# Interface mutations in a minibinder against an Smr domain-containing protein

A loop phenylalanine, cradled between two binder helices, is the most distinctive residue of this site on an Smr domain-containing protein. A proline and a second phenylalanine add to the nonpolar surface, while an arginine and a glutamate offer charged partners. The binder has 80 residues in three helices. All structures and mutational effects described here come from computation, and none has been measured experimentally.

Target sequence: MVAAVNLEAGMPTVEIALRRLELGLSDARMRHAAAVRLIHGYGSSGRGGAIHDGVHSHLARMKSQGKIREFVPGEEFSPFSQQARNALALCPELSRDRDFARENRGVTLVVL

Starting binder sequence: GLTPAEQALYERLKREIRADLVRKFDAAIEREKRRRIARGGATPEELARMEREAREYMPPVIRAVAQVDPREILEERRRQ

The two are predicted to dock like this:
Amino acid sequence: MVAAVNLEAGMPTVEIALRRLELGLSDARMRHAAAVRLIHGYGSSGRGGAIHDGVHSHLARMKSQGKIREFVPGEEFSPFSQQARNALALCPELSRDRDFARENRGVTLVVL
Amino acid sequence: GLTPAEQALYERLKREIRADLVRKFDAAIEREKRRRIARGGATPEELARMEREAREYMPPVIRAVAQVDPREILEERRRQ
């Protein structure tokens, strides 16, 4: 199953959004979710995607540490991205996700 | 198992998901073509190669839909 986690509610700082990300991933693992859709927005509040950028940097670090198997920026969630192809190989149900091939910059998919 | 009605619904939903995937691939390919043309320098041959490579990826993705657990697809339907 693909769990959803909202990181942007209440217009948080990047630090608060990352804490929500960590808690959301921990909860998703406890529930045995295969993947997580992170909802973080892009450009809202006029910050030019600071949460978007912070989330991606943090996930890249988590992947390098073996804490997640893959992540896919929503804007790269398409047939042309190796990250998307890797994620679909690990978690085929993502091909049915509403954001597949839509290039939605406000979400990111994580494969646990 | 599935009742006959559930089996029929499952088969219909798989066809609809497959058709939706084909439309998504077509749209993504056209969007990428437009993007490369807007940047400049893309030749017709380069665009054709890009499309061919993307379409070679499509069959494995579609094949995975045929293998999806019926309960998973039926439950997703009920959430709508």

Each mutant is built on, and compared with, the working design, meaning the best design up to that point. Target residues are always labelled as such, and all other residues belong to the binder.

## Helix 1 and the target loops

R35M, in helix 1, lowers predicted affinity. R35 forms a salt bridge with target E103, and the methionine mutant cannot be placed on the target with confidence. Methionine keeps much of arginine's length but none of its charge, which suggests that charge is what this position contributes. R35 stays.

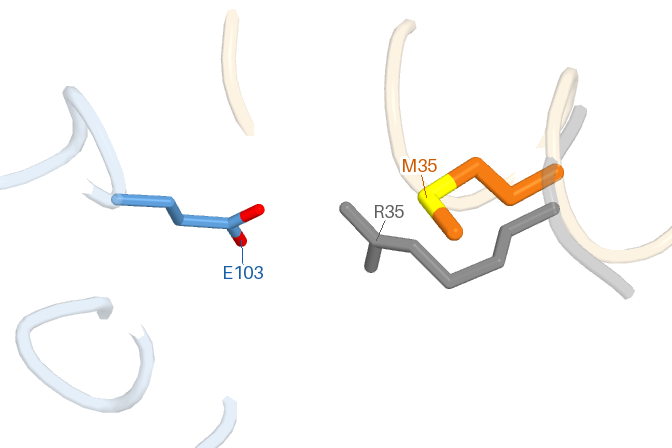
R35M beside target E103, with the old side chain in gray, the new one in orange and the target in blue. Here and below, any dashes link polar atoms that lie close in one sampled model; the text counts only contacts that most of the models share.

With L21H and Y57D together, predicted affinity is much lower. In the working design, L21 of helix 1 rests against target S95 and F100, and Y57 of helix 2 covers target P79, R85 and L88. The mutant has no reliable binding mode. Both mutations put more polar groups against largely nonpolar surface, a likely cost, although their shares cannot be separated.

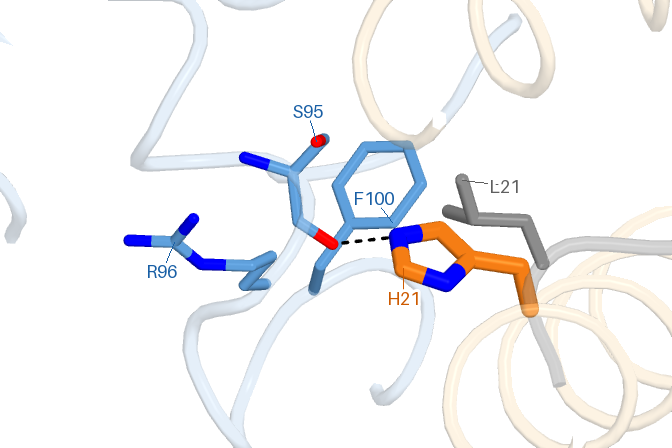
L21H with target S95, R96 and F100.

R31E also gives much lower predicted affinity. From helix 1, R31 donates a hydrogen bond to the backbone of target A101 and lies along target E103, with which it forms a salt bridge. Glutamate cannot donate that bond and would bring a negative charge toward another, which plausibly explains why no well-defined complex emerges.

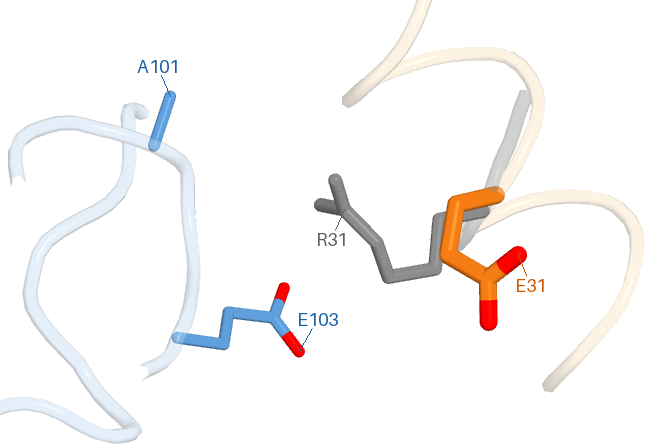
R31E laid onto the earlier design's pose, with target A101 and E103.

Predicted affinity is lower for A28M. The methyl group of A28, on the target-facing side of helix 1, touches target P79, and with methionine there the binder's placement becomes uncertain. The helix probably approaches the loop too closely to accommodate a long side chain.

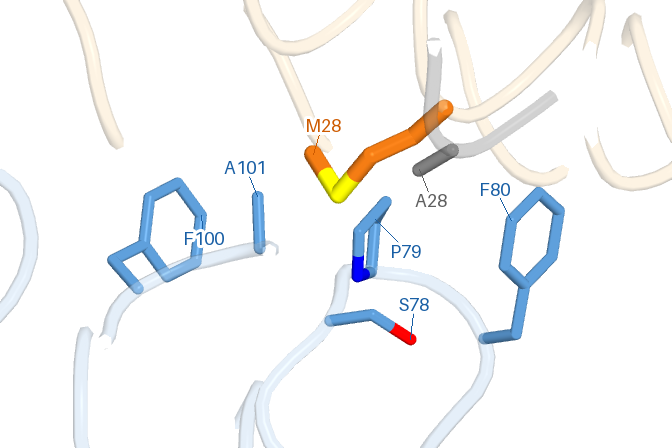
A28M among target S78, P79, F80, F100 and A101.

## Helix 3 and target R96

The helix 3 mutation E72H lowers predicted affinity, so the starting sequence remains the working design. E72 has mixed surroundings: it forms a salt bridge with target R96 but also sits near the like charge of target E93. A mostly neutral histidine would remove both the attraction and the repulsion. The mutant's pose is unreliable, suggesting that the attraction matters more in this arrangement.

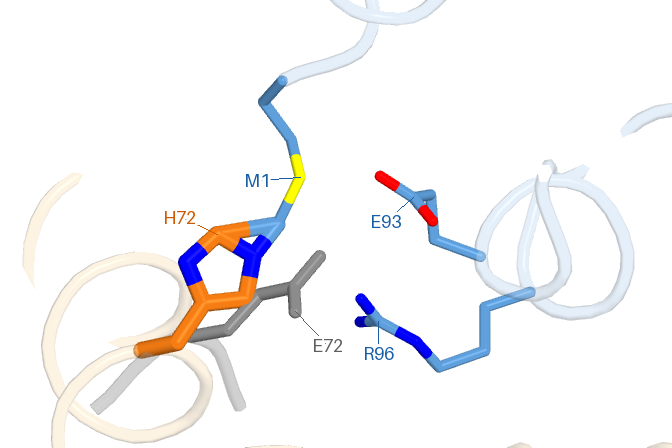
E72H with target M1, E93 and R96.

R77H, further along helix 3, raises predicted affinity and is carried forward. Neither arginine nor histidine at this position touches the target consistently, but nearby I73 now leans against target R96. The benefit may therefore be indirect, through a small adjustment in how helix 3 meets that arginine.

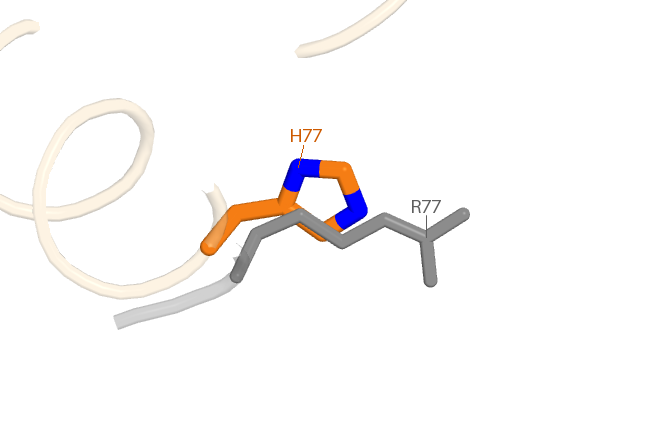
R77H, with no target residue close enough to be drawn.

When E72H is repeated on the design carrying H77, predicted affinity is much lower. E72 still pairs with target R96 near target E93, and its replacement again leaves the complex poorly defined. As before, loss of an existing salt bridge is the likely cause.

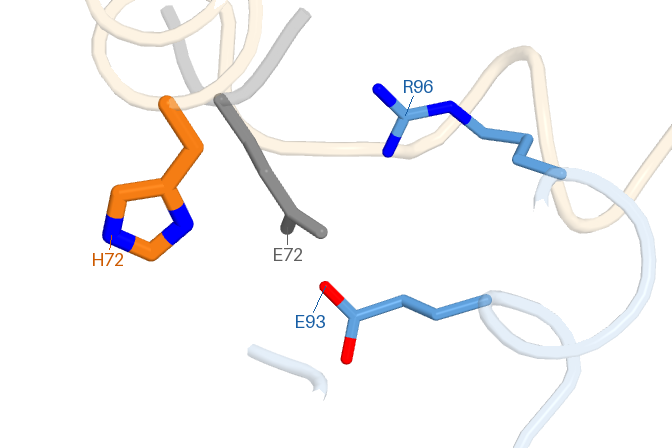
E72H with target E93 and R96.

## Helix 2 and the interface margins

The double mutant K14L and I62Y has higher predicted affinity and becomes the working design. Position 14 in helix 1 and position 62 in helix 2 make no persistent contact with the target before or after mutation, so direct contacts do not explain the gain. An effect on the binder's own packing is possible, but neither mutation can be credited individually.

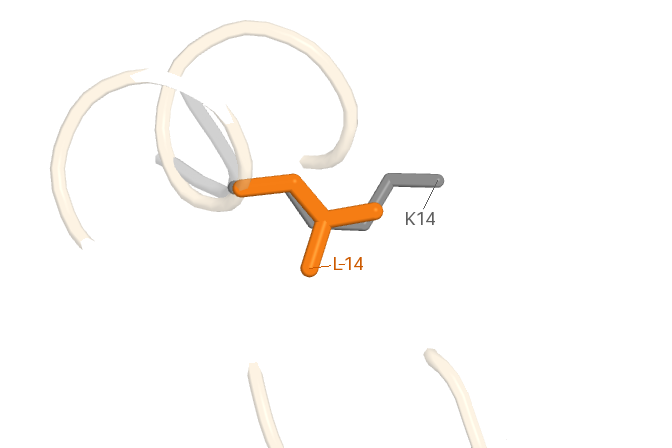
K14L, with no target residue near enough to show.

A54M, in helix 2, gives lower predicted affinity and is not kept. A54 touches target F80, whereas the longer methionine reaches both target P79 and F80. Wider contact is thus not sufficient for improvement. The extra bulk may be awkward to accommodate with helix 2 as it stands.

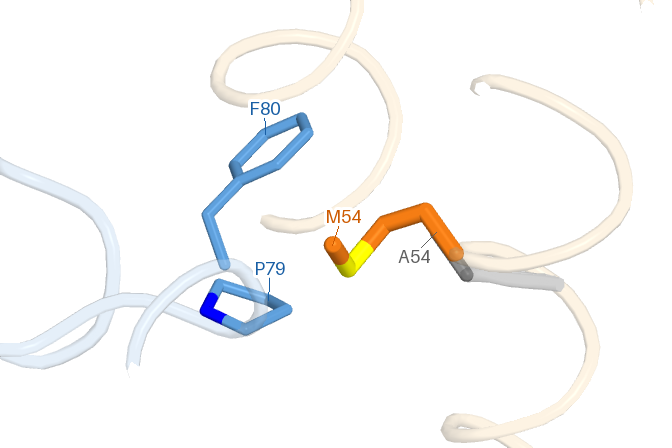
A54M against target P79 and F80.

Applied to the design that now includes L14 and Y62, E72H raises predicted affinity and is retained. In this background E72 has already lost its steady pairing with target R96, and H72 likewise stays clear of the target. Meanwhile, V65 gains a contact with target R96. The three results for E72H fit one interpretation: replacing the glutamate is costly while it holds a salt bridge, and can help once it no longer does.

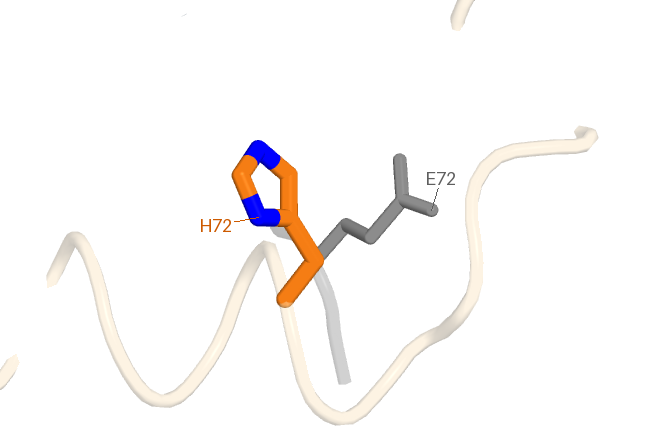
E72H, with no target residue within drawing range.

Combining R49Q with A54M makes predicted affinity much lower. Both lie in helix 2, where R49 has no regular partner on the target and A54 sits against target F80. The mutant yields no dependable pose. Crowding at position 54 could contribute, but so could the loss of a charge at position 49.

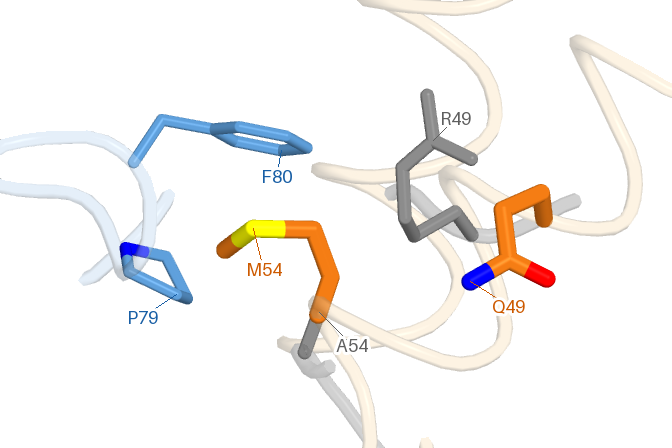
A54M and R49Q, with target P79 and F80.

## The aromatic patch and its periphery

Predicted affinity is much lower for the helix 1 pair K24L and F25I. K24 hydrogen-bonds to the backbone of target S95 and D97 while lying across target F100 and A101, and F25 contacts target P79 and F100. Leucine has no amino group for those bonds, and isoleucine lacks the broad face of an aromatic ring. Either loss could account for the uncertain placement of this mutant.

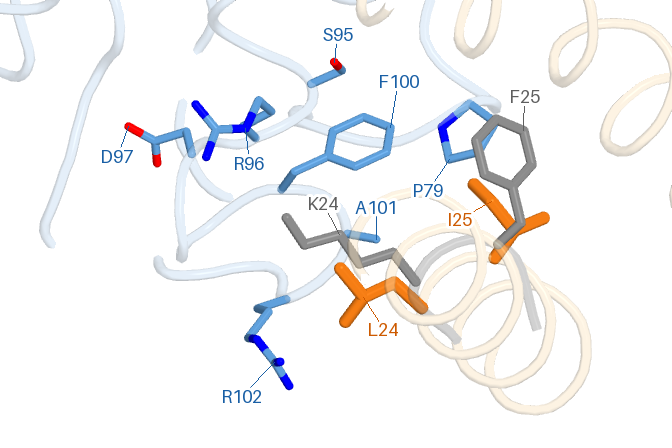
K24L and F25I with target P79, S95, R96, D97, F100, A101 and R102.

A54M alone, now on the design carrying H72, gives much lower predicted affinity. Alanine fits against target F80, but with methionine the complex is no longer modelled with confidence. R49Q is therefore not needed for a large loss in this background, and a poor fit of the larger side chain remains a reasonable explanation.

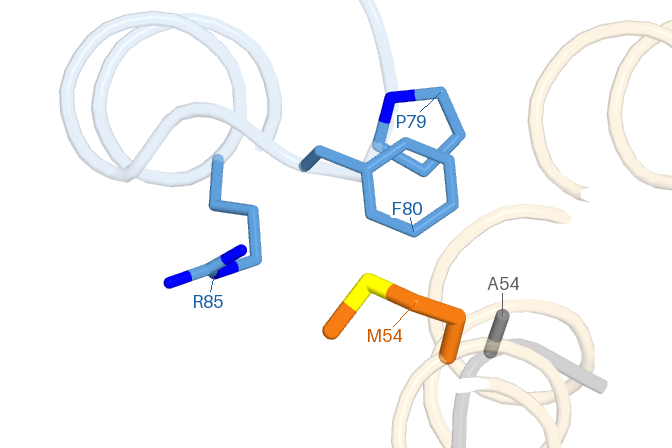
A54M with target P79, F80 and R85.

E6D leaves predicted affinity essentially unchanged, and E6 stays. This position, near the start of helix 1, does not engage the target with either side chain. Shortening it while preserving its charge would be expected to matter little.

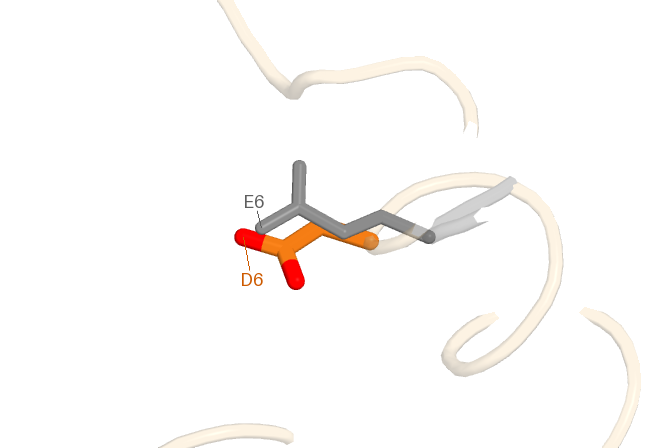
E6D, with no target residue close enough to appear.

When A54M is paired with P59E, predicted affinity is higher, and both mutations enter the working design. M54 extends the contact with target F80 to target P79, while position 59 stays out of the interface. Elsewhere, K24 gains a hydrogen bond to the backbone of target R96, and Y57 loses touch with target L88. Because A54M alone is strongly unfavorable on the same background, P59E accounts for the reversal, although its effect without M54 is untested. Proline constrains the backbone and interrupts helical hydrogen bonding, so replacing it may let helix 2 adjust to the methionine.

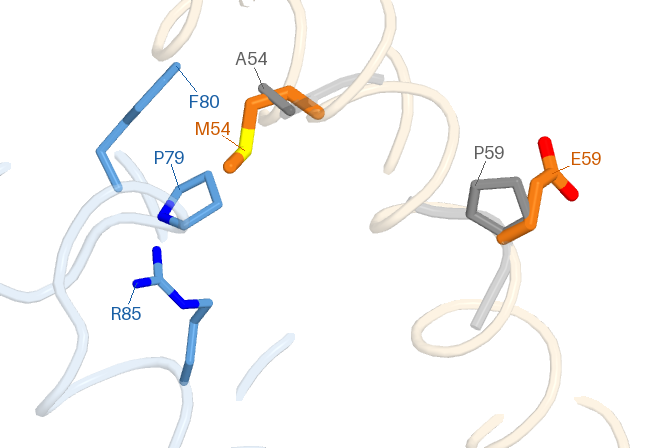
A54M and P59E with target P79, F80 and R85.

A28K with E76D results in much lower predicted affinity. In the working design, A28 nestles against target P79 and F80, and E76 of helix 3 forms a salt bridge with target R96. The mutant adopts a different pose, in which K28 hydrogen-bonds to the backbone of target A89 and L90. D76 hydrogen-bonds to target S78, touches target F80 and lies near the like charge of target E103. Lysine may be too large for the original site, as A28M also suggests, and aspartate may be too short for the salt bridge.

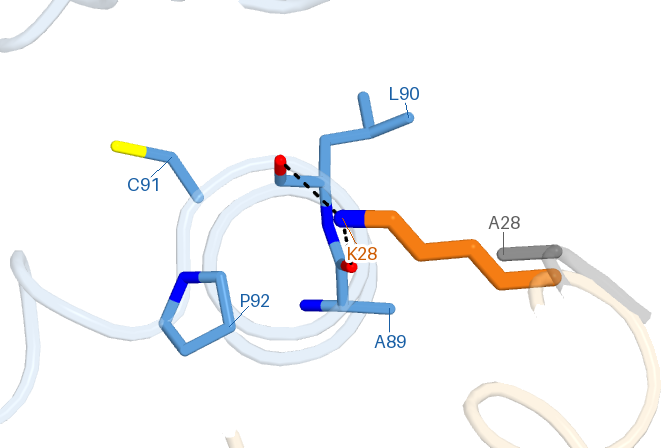
A28K with target A89, L90, C91 and P92, the old binder laid onto the new pose.

For R79A, predicted affinity is about the same, and the working design is unchanged. Neither residue makes lasting contact with the target from the end of helix 3. Unlike R31 and R35, this arginine appears to add little to the interface.

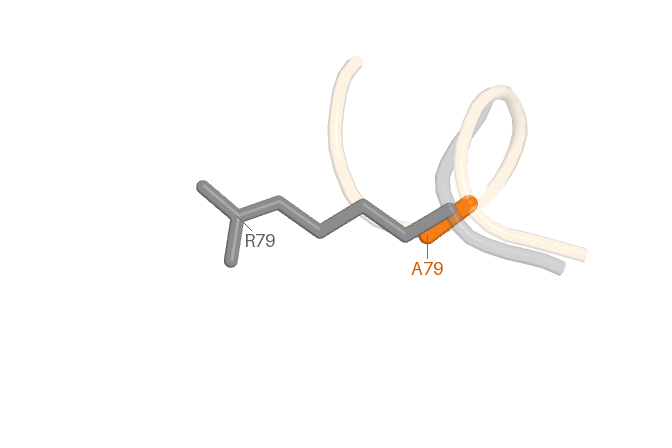
R79A, with no target residue near enough to be drawn.

F25M together with R31E makes predicted affinity much lower. M25 keeps the contact with target P79 but loses target F100, and E31 gives up the interactions with target A101 and E103. The binder shifts: I17 leaves target R96, and K24 loses its hydrogen bonds to the backbone of target R96 and D97. New contacts, from L21 to target S95 and from M58 to target P79 and R85, evidently do not compensate. The earlier R31E mutant suggests that charge reversal could suffice for the loss, leaving the effect of F25M unresolved.

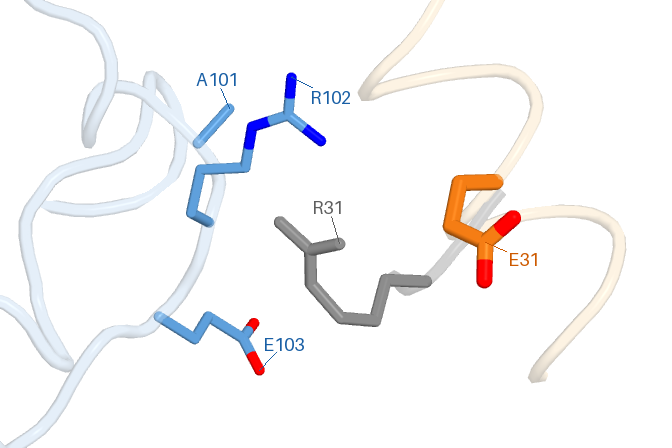
R31E with target A101, R102 and E103.

## The whole interface

The best design overall carries K14L, A54M, P59E, I62Y, E72H and R77H. Its predicted affinity is much higher than that of the starting binder, and its interface is modelled with confidence. Of the mutated residues, only M54 is in steady contact with the target.

Final binder sequence: GLTPAEQALYERLLREIRADLVRKFDAAIEREKRRRIARGGATPEELARMEREMREYMEPVYRAVAQVDPRHILEEHRRQ

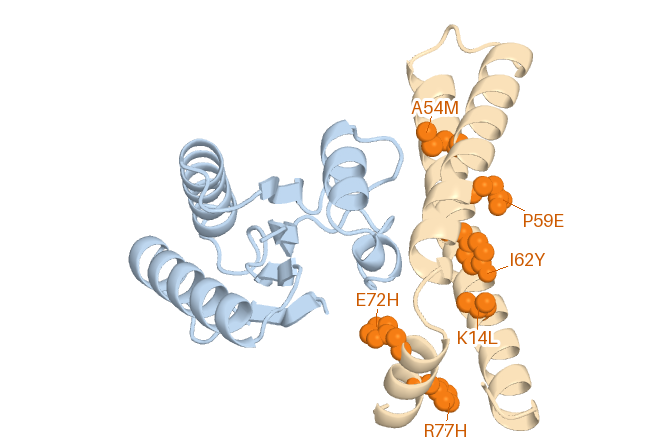
The whole final complex, with the target in pale blue, the binder in pale orange and side chains that differ from the start as orange spheres.

The predictions favor a binder that covers target P79, F80 and F100 with nonpolar and aromatic side chains. L21, F25 and I29 do this from helix 1, and M50 and Y57 from helix 2. Position 28 is best kept small, and methionine at position 54 is favored over alanine only in company with P59E.

Around that patch, they favor long, positively charged side chains: K24 to reach the backbone of target S95 to D97, and R31 and R35 to pair with target E103. Target R96 is met by the negative charge of E76 and the nonpolar side chains of I17 and V65. The changes to avoid are an acidic residue facing target E103, polar replacements over the nonpolar patch, bulk at position 28 and removal of an engaged salt bridge. Positions outside the contact surface offer room for higher predicted affinity, and can alter which side chains the interface accepts.